Q: What chemical problem does this site pose for a binder?

A: The target is a methyltransferase from Lewinellaceae. The site combines a proline-rich loop with helical surfaces where nonpolar side chains lie beside polar ones, so a nanobody must cover greasy patches without stranding polar groups away from water. All structures and binding effects here are inferred by computation, not observed.

Q: The target sequence is: MLNATLPPPPPHYNRLATLCVVNGFTMPSALPEGQLLRTLVASKPGGNILELGTGMGLSLAWMVDGLRGGASILSLDNDTQLVDIVSAEIQNPDVTILTVDGDAWIQQYDGPKFDLIFADTWPGKYRFLEETIDLLAPGGLYVADDMNEQANWPEGHAEKAAKLIETLIDHPKLDCTYLDWSTGVILGTRL

The starting nanobody is: QVQLVQSGGGLVQAGGSLRLSCAASVRLDDLLLIGWYRQAPGKQRELVADILADGLTLYADSGKGRFTISRDNAKNTVYLQMNRLKPEDTAVYYCHALTWYDLNNRAWGQGTQVTVSS

Predicted starting complex, target first:
């Protein structure tokens, strides 16, 4: 991609990215996936959006830029420091960022179903997948990235990722497509 | 990959001034940050100054009040003005930069020797 044709980053992105660099936090670097997430959120006007794994909020900044028609995002992370930083930067009444244990939260949630779930941590991907899929409304989207083997993965993780892809493709409650693109993306529609 | 070409530096007496330059191969508006580290013999690289995408400047305590970082967007170049130099400022100065769209690939310049004689 030529520099003159780069899209602008969404609001908050550069500030959060700067805070990642200054504080030495690990940051995923997947521009195309951010753009995809923004587009998918925009397809859900007025919808309920869940992010499992706030991190430093880089993906969240893209998803916030996609909000339309009174849609809202709930973003969860188990790291209080990260949640505090991201909450201070993204002060939007349609965005709620909470420090929670993802495993416990998924099992205990009894509120409205979600129209999109972005699964960016082990809870909702490698643990409690069935429960997470059950949190989707019919027609809702399950989205996961980091599905392709990468050099920094711990031993055995590539096998877990391959198994997860197989499970999702064959899942009776989802119509899934695996996108062999960027870091590897699963896109599934709740039936 | 961003390429950074440094110029400036050299030998100066204590109390003197130098200006370092760093030209980037990309537009400065595409950078999340650009600035300088320095490394004295036997020591680890340490931050000197950064200029961030929002225009905020960061200075390490060792050069605060004496060093000024600035940018020229038309030339894709940043400058480090170093005044009232001290012998302890003697080091190799490295320009570094990071684009907002590729946070895993920090670029480094070739290094510029600054020597401050007492």
């Amino acid at each position: 991609m030529l520099n003159a044709t780069l899209p602008p980053p969404p609001p908050h992105y550069n500030r959060l990215a700067t805070l990642c660099v200054v504080n030495g936090f690990t940051m995923p670097s997947a521009l195309p996936e951010g753009q995809l997430l923004r587009t998918l959120v925009a397809s859900k006007p007025g919808g309920n959006i869940l992010e499992l794994g706030t991190g430093m909020g880089l993906s969240l900044a893209w998803m916030v830029d996609g909000l339309r028609g009174g849609a809202s995002i709930l973003s969860l992370d188990n790291d209080t420091q990260l949640v505090d930083i991201v909450s201070a930067e993204i002060q939007n009444p349609d965005v709620t960022i909470l420090t929670v244990d993802g495993d416990a939260w998924i099992q205990q949630y009894d509120g409205p179903k979600f129209d999109l779930i972005f699964a960016d941590t082990w809870p909702g991907k490698y643990r409690f997948l069935e429960e997470t899929i059950d949190l989707l409304a019919p027609g809702g989207l399950y989205v996961a990235d980091d599905m392709n083997e990468q050099a920094n993965w711990p031993e055995g993780h590539a096998e877990k990722a391959a198994k997860l892809i197989e499970t999702l493709i064959d899942h009776p409650k989802l119509d899934c497509t695996y996108l062999d693109w960027s870091t590897g993306v699963i896109l599934g529609t709740r039936l | 990959q961003v390429q950074l070409v440094q110029s400036g530096g050299g030998l100066v007496q204590a109390g003197g001034s130098l200006r370092l330059s760093c030209a980037a191969s990309v537009r400065l508006d595409d950078l999340l940050l650009i600035g300088w580290y320095r490394q004295a013999p036997g020591k680890q690289r340490e931050l000197v100054a950064d200029i961030l995408a929002d225009g905020l400047t960061l200075y390490a305590d060792s050069g605060k009040g004496r060093f000024t970082i600035s940018r020229d967007n038309a030339k894709n170049t940043v400058y480090l003005q170093m005044n009232r130099l001290k012998p302890e400022d003697t080091a190799v100065y490295y320009c570094h930069a990071l684009t907002w769209y590729d946070l895993n690939n920090r670029a480094w310049g070739q290094g510029t020797q600054v020597t401050v004689s007492s």

How are the variants compared?

A: Each is made from the best design so far, called the reference, and judged against it. Numbering is sequential along each chain, with no antibody scheme.

Q: What does the replacement Y101M, in the binder's CDR3, do?

A: The modelled interface deteriorates sharply. Tyr101 lies against the target's Leu6 and Leu31, whereas the methionine variant cannot be placed reliably. A flexible chain may be a poor substitute for a flat ring between these leucines.

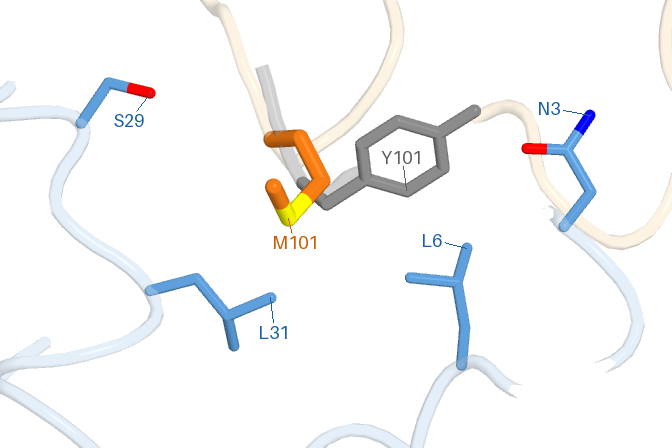
Y101M, laid onto the earlier pose near target Leu6 and Leu31, with the old side chain gray, the new one orange and target residues blue. Each close-up shows one of several predicted models, with close polar atoms joined by dashes; some don't hold up in repeat predictions, and the text doesn't count them.

Q: What about A53W, in CDR2?

A: Predicted binding is stronger. Ala53 touches only the target's Asn14, while tryptophan also reaches Arg15 and Thr18. Its broad ring probably covers enough helix to outweigh the contacts lost elsewhere: binder Leu32 and Leu52 with Thr18, and binder Leu33 with Val21. This variant becomes the reference.

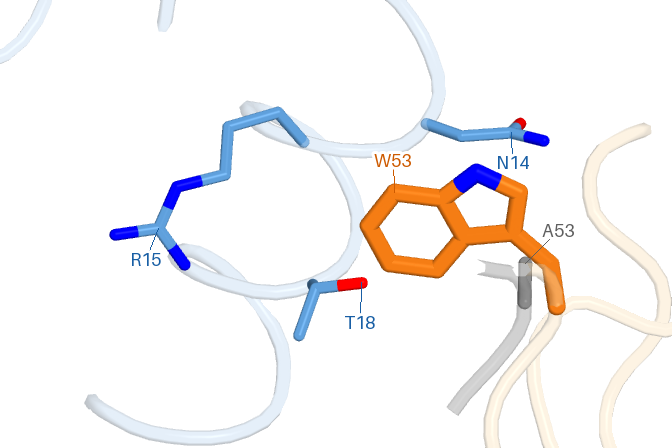
A53W beside target Asn14, Arg15 and Thr18.

Q: How does L32R in CDR1 fare together with W100Q and Y101D in CDR3?

A: It comes out far behind in the prediction, with no dependable pose. In the reference, Leu32 meets the target's Asn14 and Ala17, and Trp100 nestles among Pro8, Pro9, Tyr13, Leu31 and Trp62, its backbone hydrogen-bonding to Tyr13. Polar or charged groups plausibly suit these surfaces and Tyr101's leucines poorly, though no single replacement can be blamed.

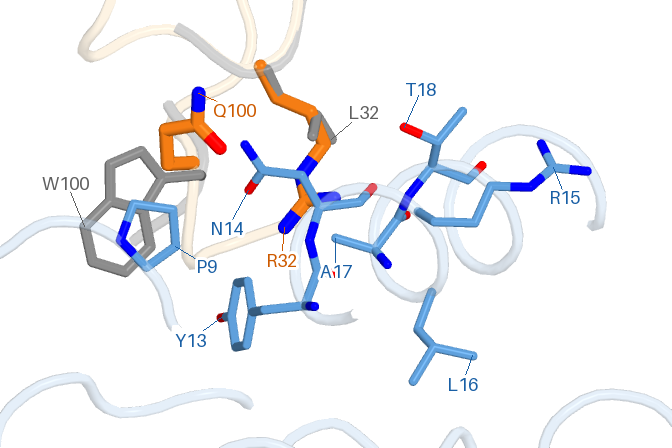
W100Q and L32R, laid onto the earlier pose near target Pro9, Tyr13, Asn14 and Ala17.

Q: And L98M, W100Y and N104L, all in CDR3?

A: Predicted binding is weaker. Met98 keeps leucine's contact with the target's Val21, and Leu104 rests on Pro28, which asparagine only grazed. Tyr100 retains Pro9 and the Tyr13 backbone bond and adds a hydrogen bond to Pro7's backbone, but loses tryptophan's other packing. Binder Trp53 also leaves Arg15 and Thr18. Reduced coverage may explain the combined result.

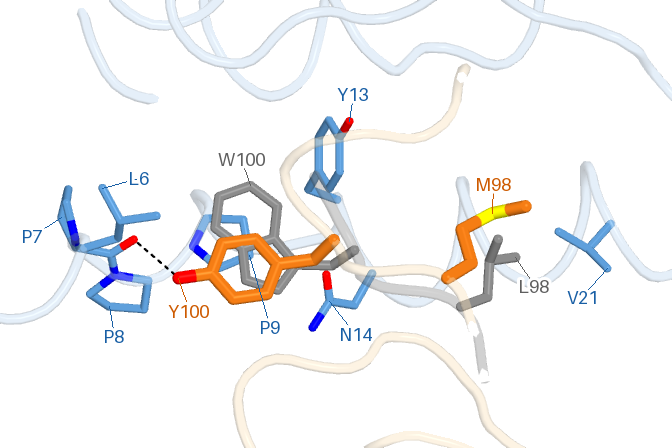
W100Y and L98M near target Pro7, Pro9, Tyr13 and Val21.

Q: What happens with L32A, L52M and Y101F, one in each CDR?

A: The modelled interface deteriorates greatly, and the placement is uncertain. Alanine shortens the side chain facing the target's Asn14 and Ala17, methionine replaces a leucine that skims Thr18, and phenylalanine removes Tyr101's hydroxyl. Their effects cannot be separated, so the hydroxyl's value stays unknown.

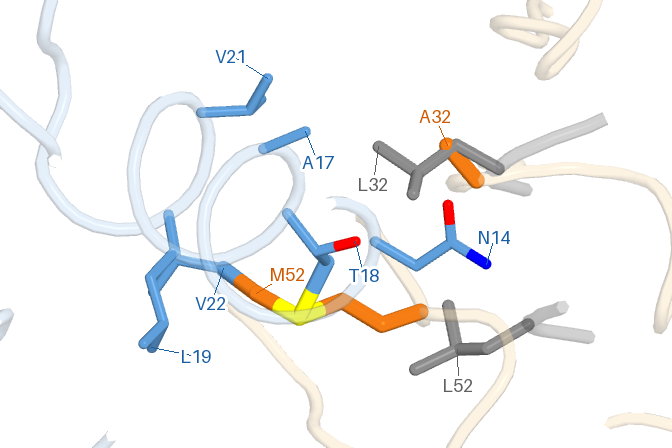
L32A and L52M near target Asn14, Ala17 and Thr18.

Q: What does L32V do alone?

A: Predicted binding is much weaker. Valine keeps the target's Ala17 but trades Asn14 for Thr18. Binder Leu33 regains Val21, and Trp53 forms hydrogen bonds to Thr18 and the Asn14 backbone. Those gains leave the drop hard to explain, although a shorter side chain, branched nearer the backbone, may fit the helix less well.

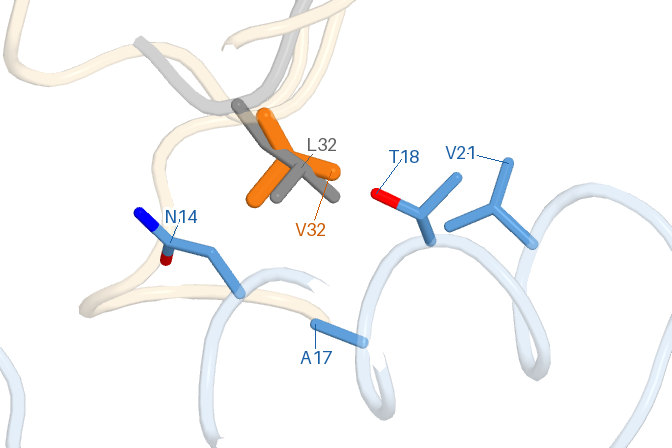
L32V beside target Asn14, Ala17 and Thr18.

Q: How about Y101R?

A: This variant falls far behind in the prediction and has no trustworthy pose. The target's Leu6 and Leu31 offer arginine no charge partner. Since uncharged methionine also fares badly, the loss of tyrosine's ring is a likelier common cause.

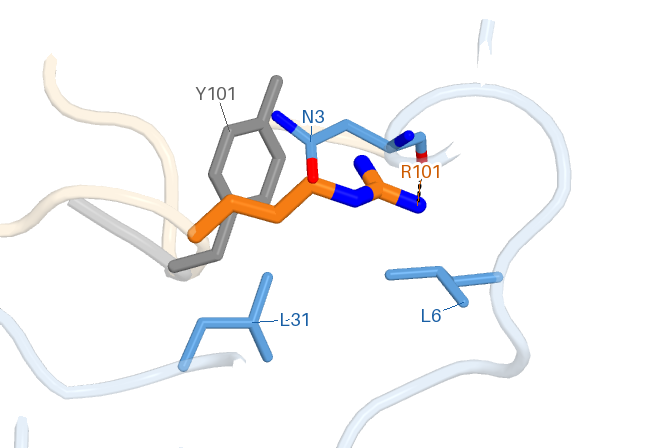
Y101R near target Leu6 and Leu31.

Q: What comes of L98I, L103M and N104K in CDR3?

A: Predicted binding is far weaker, and no clear arrangement emerges. In the reference, Leu98 contacts the target's Val21, Leu103 contacts Ala17, and Asn104 brushes Met27 and Pro28. Altered branching, extra flexibility or the new charge could each disturb this stretch.

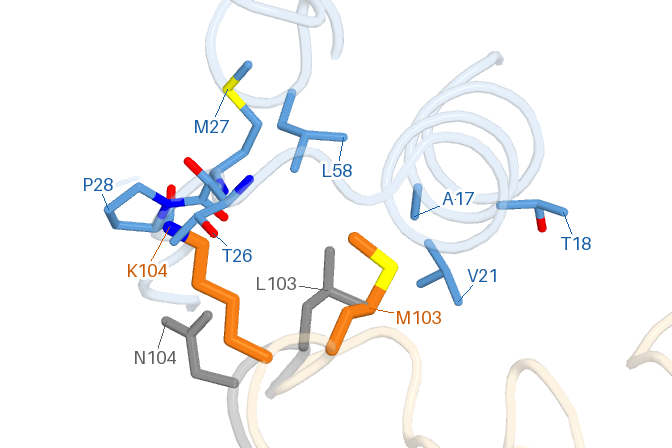
L103M and N104K, laid onto the earlier pose near target Ala17, Met27 and Pro28.

Q: And L103E by itself?

A: The modelled interface deteriorates markedly. Glutamate gives up leucine's contact with the target's Ala17 and scarcely reaches Met27. The binder shifts: its Leu52 gains Thr18, but Leu32 loses Asn14, and Trp53 loses Arg15 and Thr18. A carboxylate is probably costly to bury on this nonpolar patch.

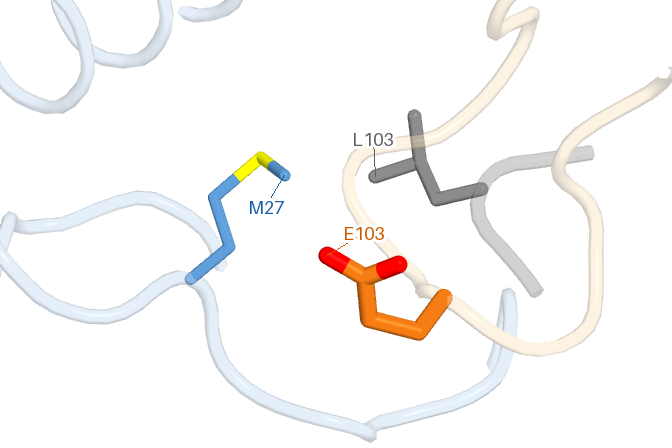
L103E near target Met27, with the old binder laid onto the new pose.

Q: What is the effect of W100I?

A: It comes out behind in the prediction. Isoleucine keeps the target's Pro9 and Tyr13, including the backbone bond, and adds Asn14, but loses Pro8, Leu31 and Trp62. Binder Tyr101 picks up Pro9 and a hydrogen bond to Pro7's backbone. Apparently that cannot make up for the span of tryptophan's two rings.

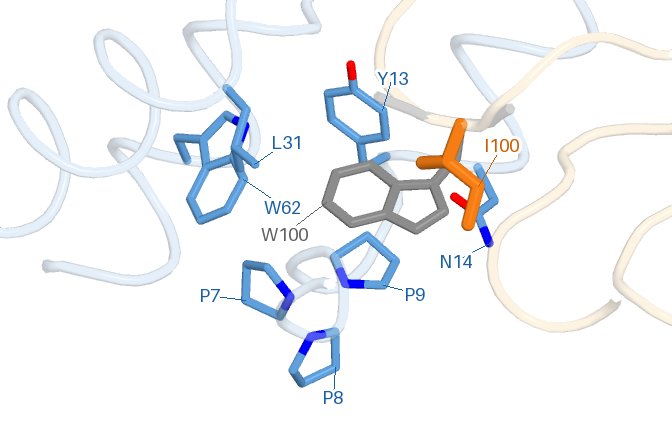
W100I among target Pro8, Pro9, Tyr13, Asn14, Leu31 and Trp62.

Q: How do L32V, L98V and Y101I fare together?

A: Predicted binding is much weaker, with the pose left unresolved. All three remain hydrophobic but offer less bulk to the target's Asn14 and Ala17, Val21, and Leu6 and Leu31, respectively. L32V alone is already damaging, so little can be inferred about the other two.

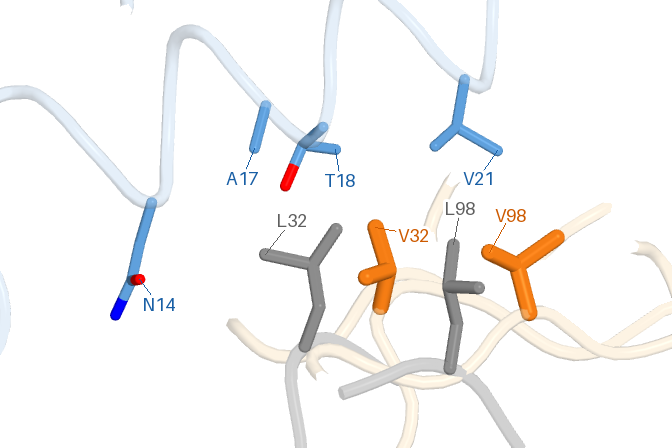
L32V and L98V near target Asn14, Ala17 and Val21.

Q: What about L103N?

A: The modelled interface deteriorates severely, and the binder finds no convincing position. Asparagine is about leucine's size but presents an amide where leucine met the methyl of the target's Ala17. Taken with glutamate, this suggests that polarity is unwelcome even without charge.

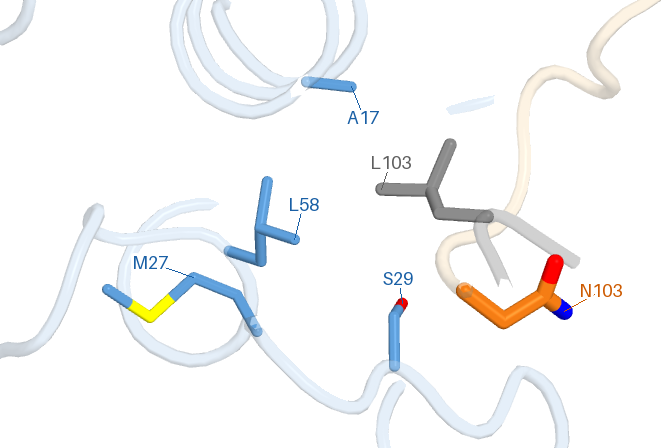
L103N, laid onto the earlier pose near target Ala17, Met27 and Leu58.

Q: What does D30I, in CDR1, do?

A: The modelled interface improves. Both side chains touch the target's Leu6, but isoleucine offers it hydrocarbon in place of a carboxylate, probably a better match. Binder Trp100 loses its backbone hydrogen bond to Tyr13, so that bond appears dispensable. D30I joins A53W in the reference.

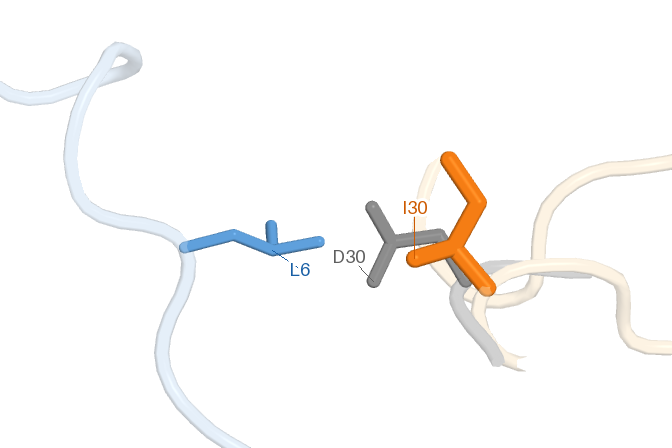
D30I beside target Leu6.

Q: And L32T?

A: It lands far behind in the prediction. Like valine, threonine keeps the target's Ala17 and exchanges Asn14 for Thr18. Binder Trp53 hydrogen-bonds to Thr18 and the Asn14 backbone, while Trp100 recovers its Tyr13 bond but loses Leu6 and Pro8. The resemblance to valine suggests that shape matters here, and that added hydrogen bonds do not compensate.

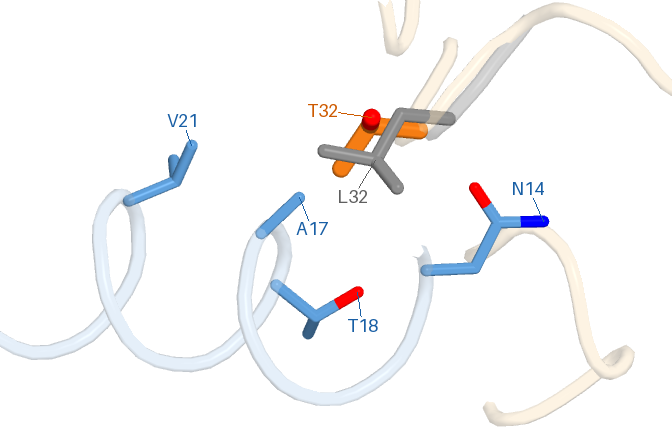
L32T beside target Asn14, Ala17 and Thr18.

Q: What happens with L33I, L58I and L103F, in CDR1, CDR2 and CDR3 respectively?

A: Predicted binding is stronger. Ile33 touches the target's Val21 as leucine did, and binder position 58 has no lasting target contact either way. Phe103 extends from Ala17 to Cys20, Val21 and the target's own Leu58, and binder Asn104 gains a hydrogen bond to Met27's backbone. The ring filling a nonpolar patch is a plausible explanation, but no variant isolates it. All three enter the reference.

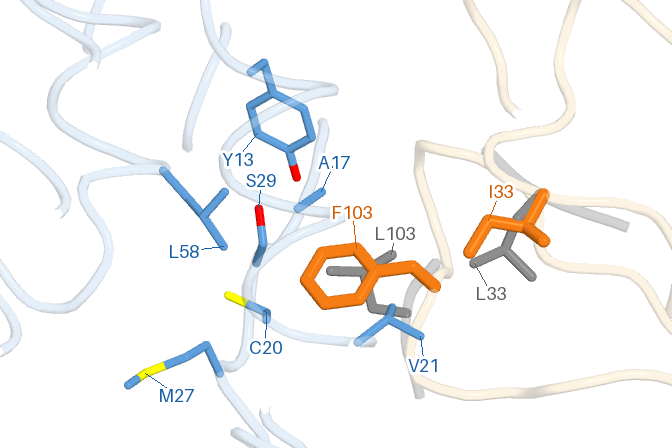
L103F and L33I near target Ala17, Cys20, Val21 and Leu58.

Q: How do L32R, L98P and F103N turn out?

A: The modelled interface deteriorates drastically, leaving no reliable pose. Arginine brings charge toward the target's Asn14 and Ala17, proline constrains the backbone facing Val21, and asparagine removes the ring covering Ala17, Cys20, Val21 and Leu58. Any of these could contribute.

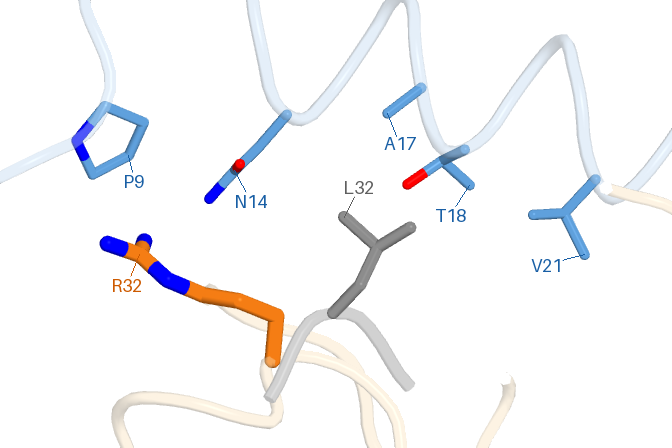
L32R, laid onto the earlier pose near target Asn14, Ala17 and Thr18.

Q: What about D54E, in CDR2?

A: Predicted binding is far weaker. Glutamate keeps the charge and adds one methylene, and both residues make only glancing contact with the target's Arg15. The contacts do not explain this result.

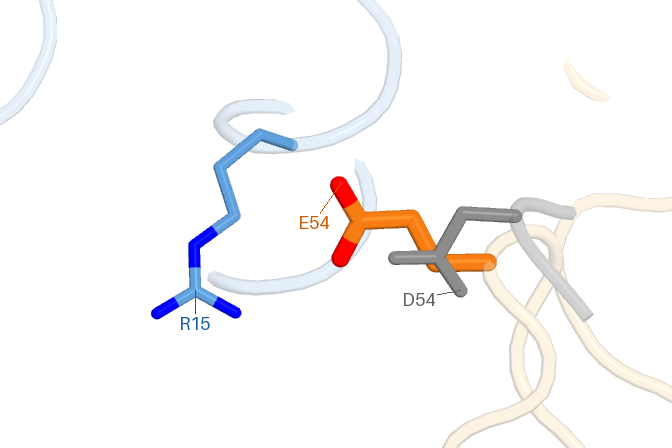
D54E near target Arg15.

Q: And L32G with W100F and Y101S?

A: The variant comes out far behind in the prediction, and its placement is doubtful. Glycine removes the side chain facing the target's Asn14 and Ala17, phenylalanine shrinks the ring system among the prolines, Tyr13 and Trp62, and serine leaves little to cover Leu6 and Leu31. The combined loss of packing is a likely cause.

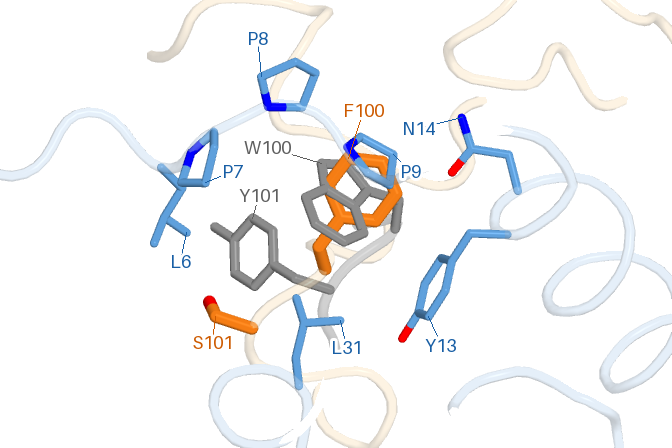
W100F and Y101S near target Leu6, Pro8, Pro9, Tyr13 and Leu31.

Q: Which design is best overall?

A: The one carrying D30I, L33I, A53W, L58I and L103F. Its predicted binding is much stronger than the starting nanobody's, with moderate confidence in the modelled interface.

Its sequence is: QVQLVQSGGGLVQAGGSLRLSCAASVRLDILLIIGWYRQAPGKQRELVADILWDGLTIYADSGKGRFTISRDNAKNTVYLQMNRLKPEDTAVYYCHALTWYDFNNRAWGQGTQVTVSS

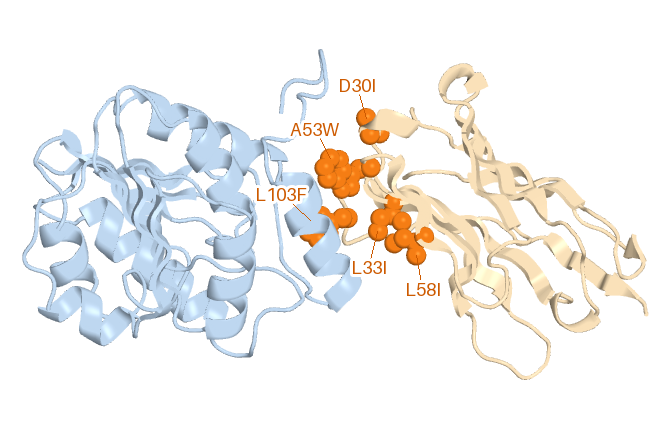
The final complex, with the target pale blue, the binder pale orange and side chains that differ from the start as orange spheres.

Q: What does this target want from a binder?

A: The predictions favor broad, well-fitted hydrophobic contact. In the binder's CDR3, Trp100 spans the target's Leu6, Pro8, Pro9, Tyr13, Leu31 and Trp62, while Tyr101 covers Leu6 and Leu31. Binder Ile30 adds a nonpolar partner for Leu6. Against the target helix, leucine is preferred at binder position 32, over Asn14 and Ala17, and tryptophan at 53, over Asn14 and Arg15.

Binder Phe103 covers the target's Ala17, Cys20, Val21 and Leu58, Ile33 and Leu98 meet Val21, and Asn104 bonds to Met27's backbone, although these choices are supported only in combination.

The predictions disfavor shortening binder Leu32, shrinking Trp100, replacing Tyr101 with a flexible chain, putting polar groups at 103 and lengthening Asp54. They also argue against giving up close nonpolar fit for extra hydrogen bonds.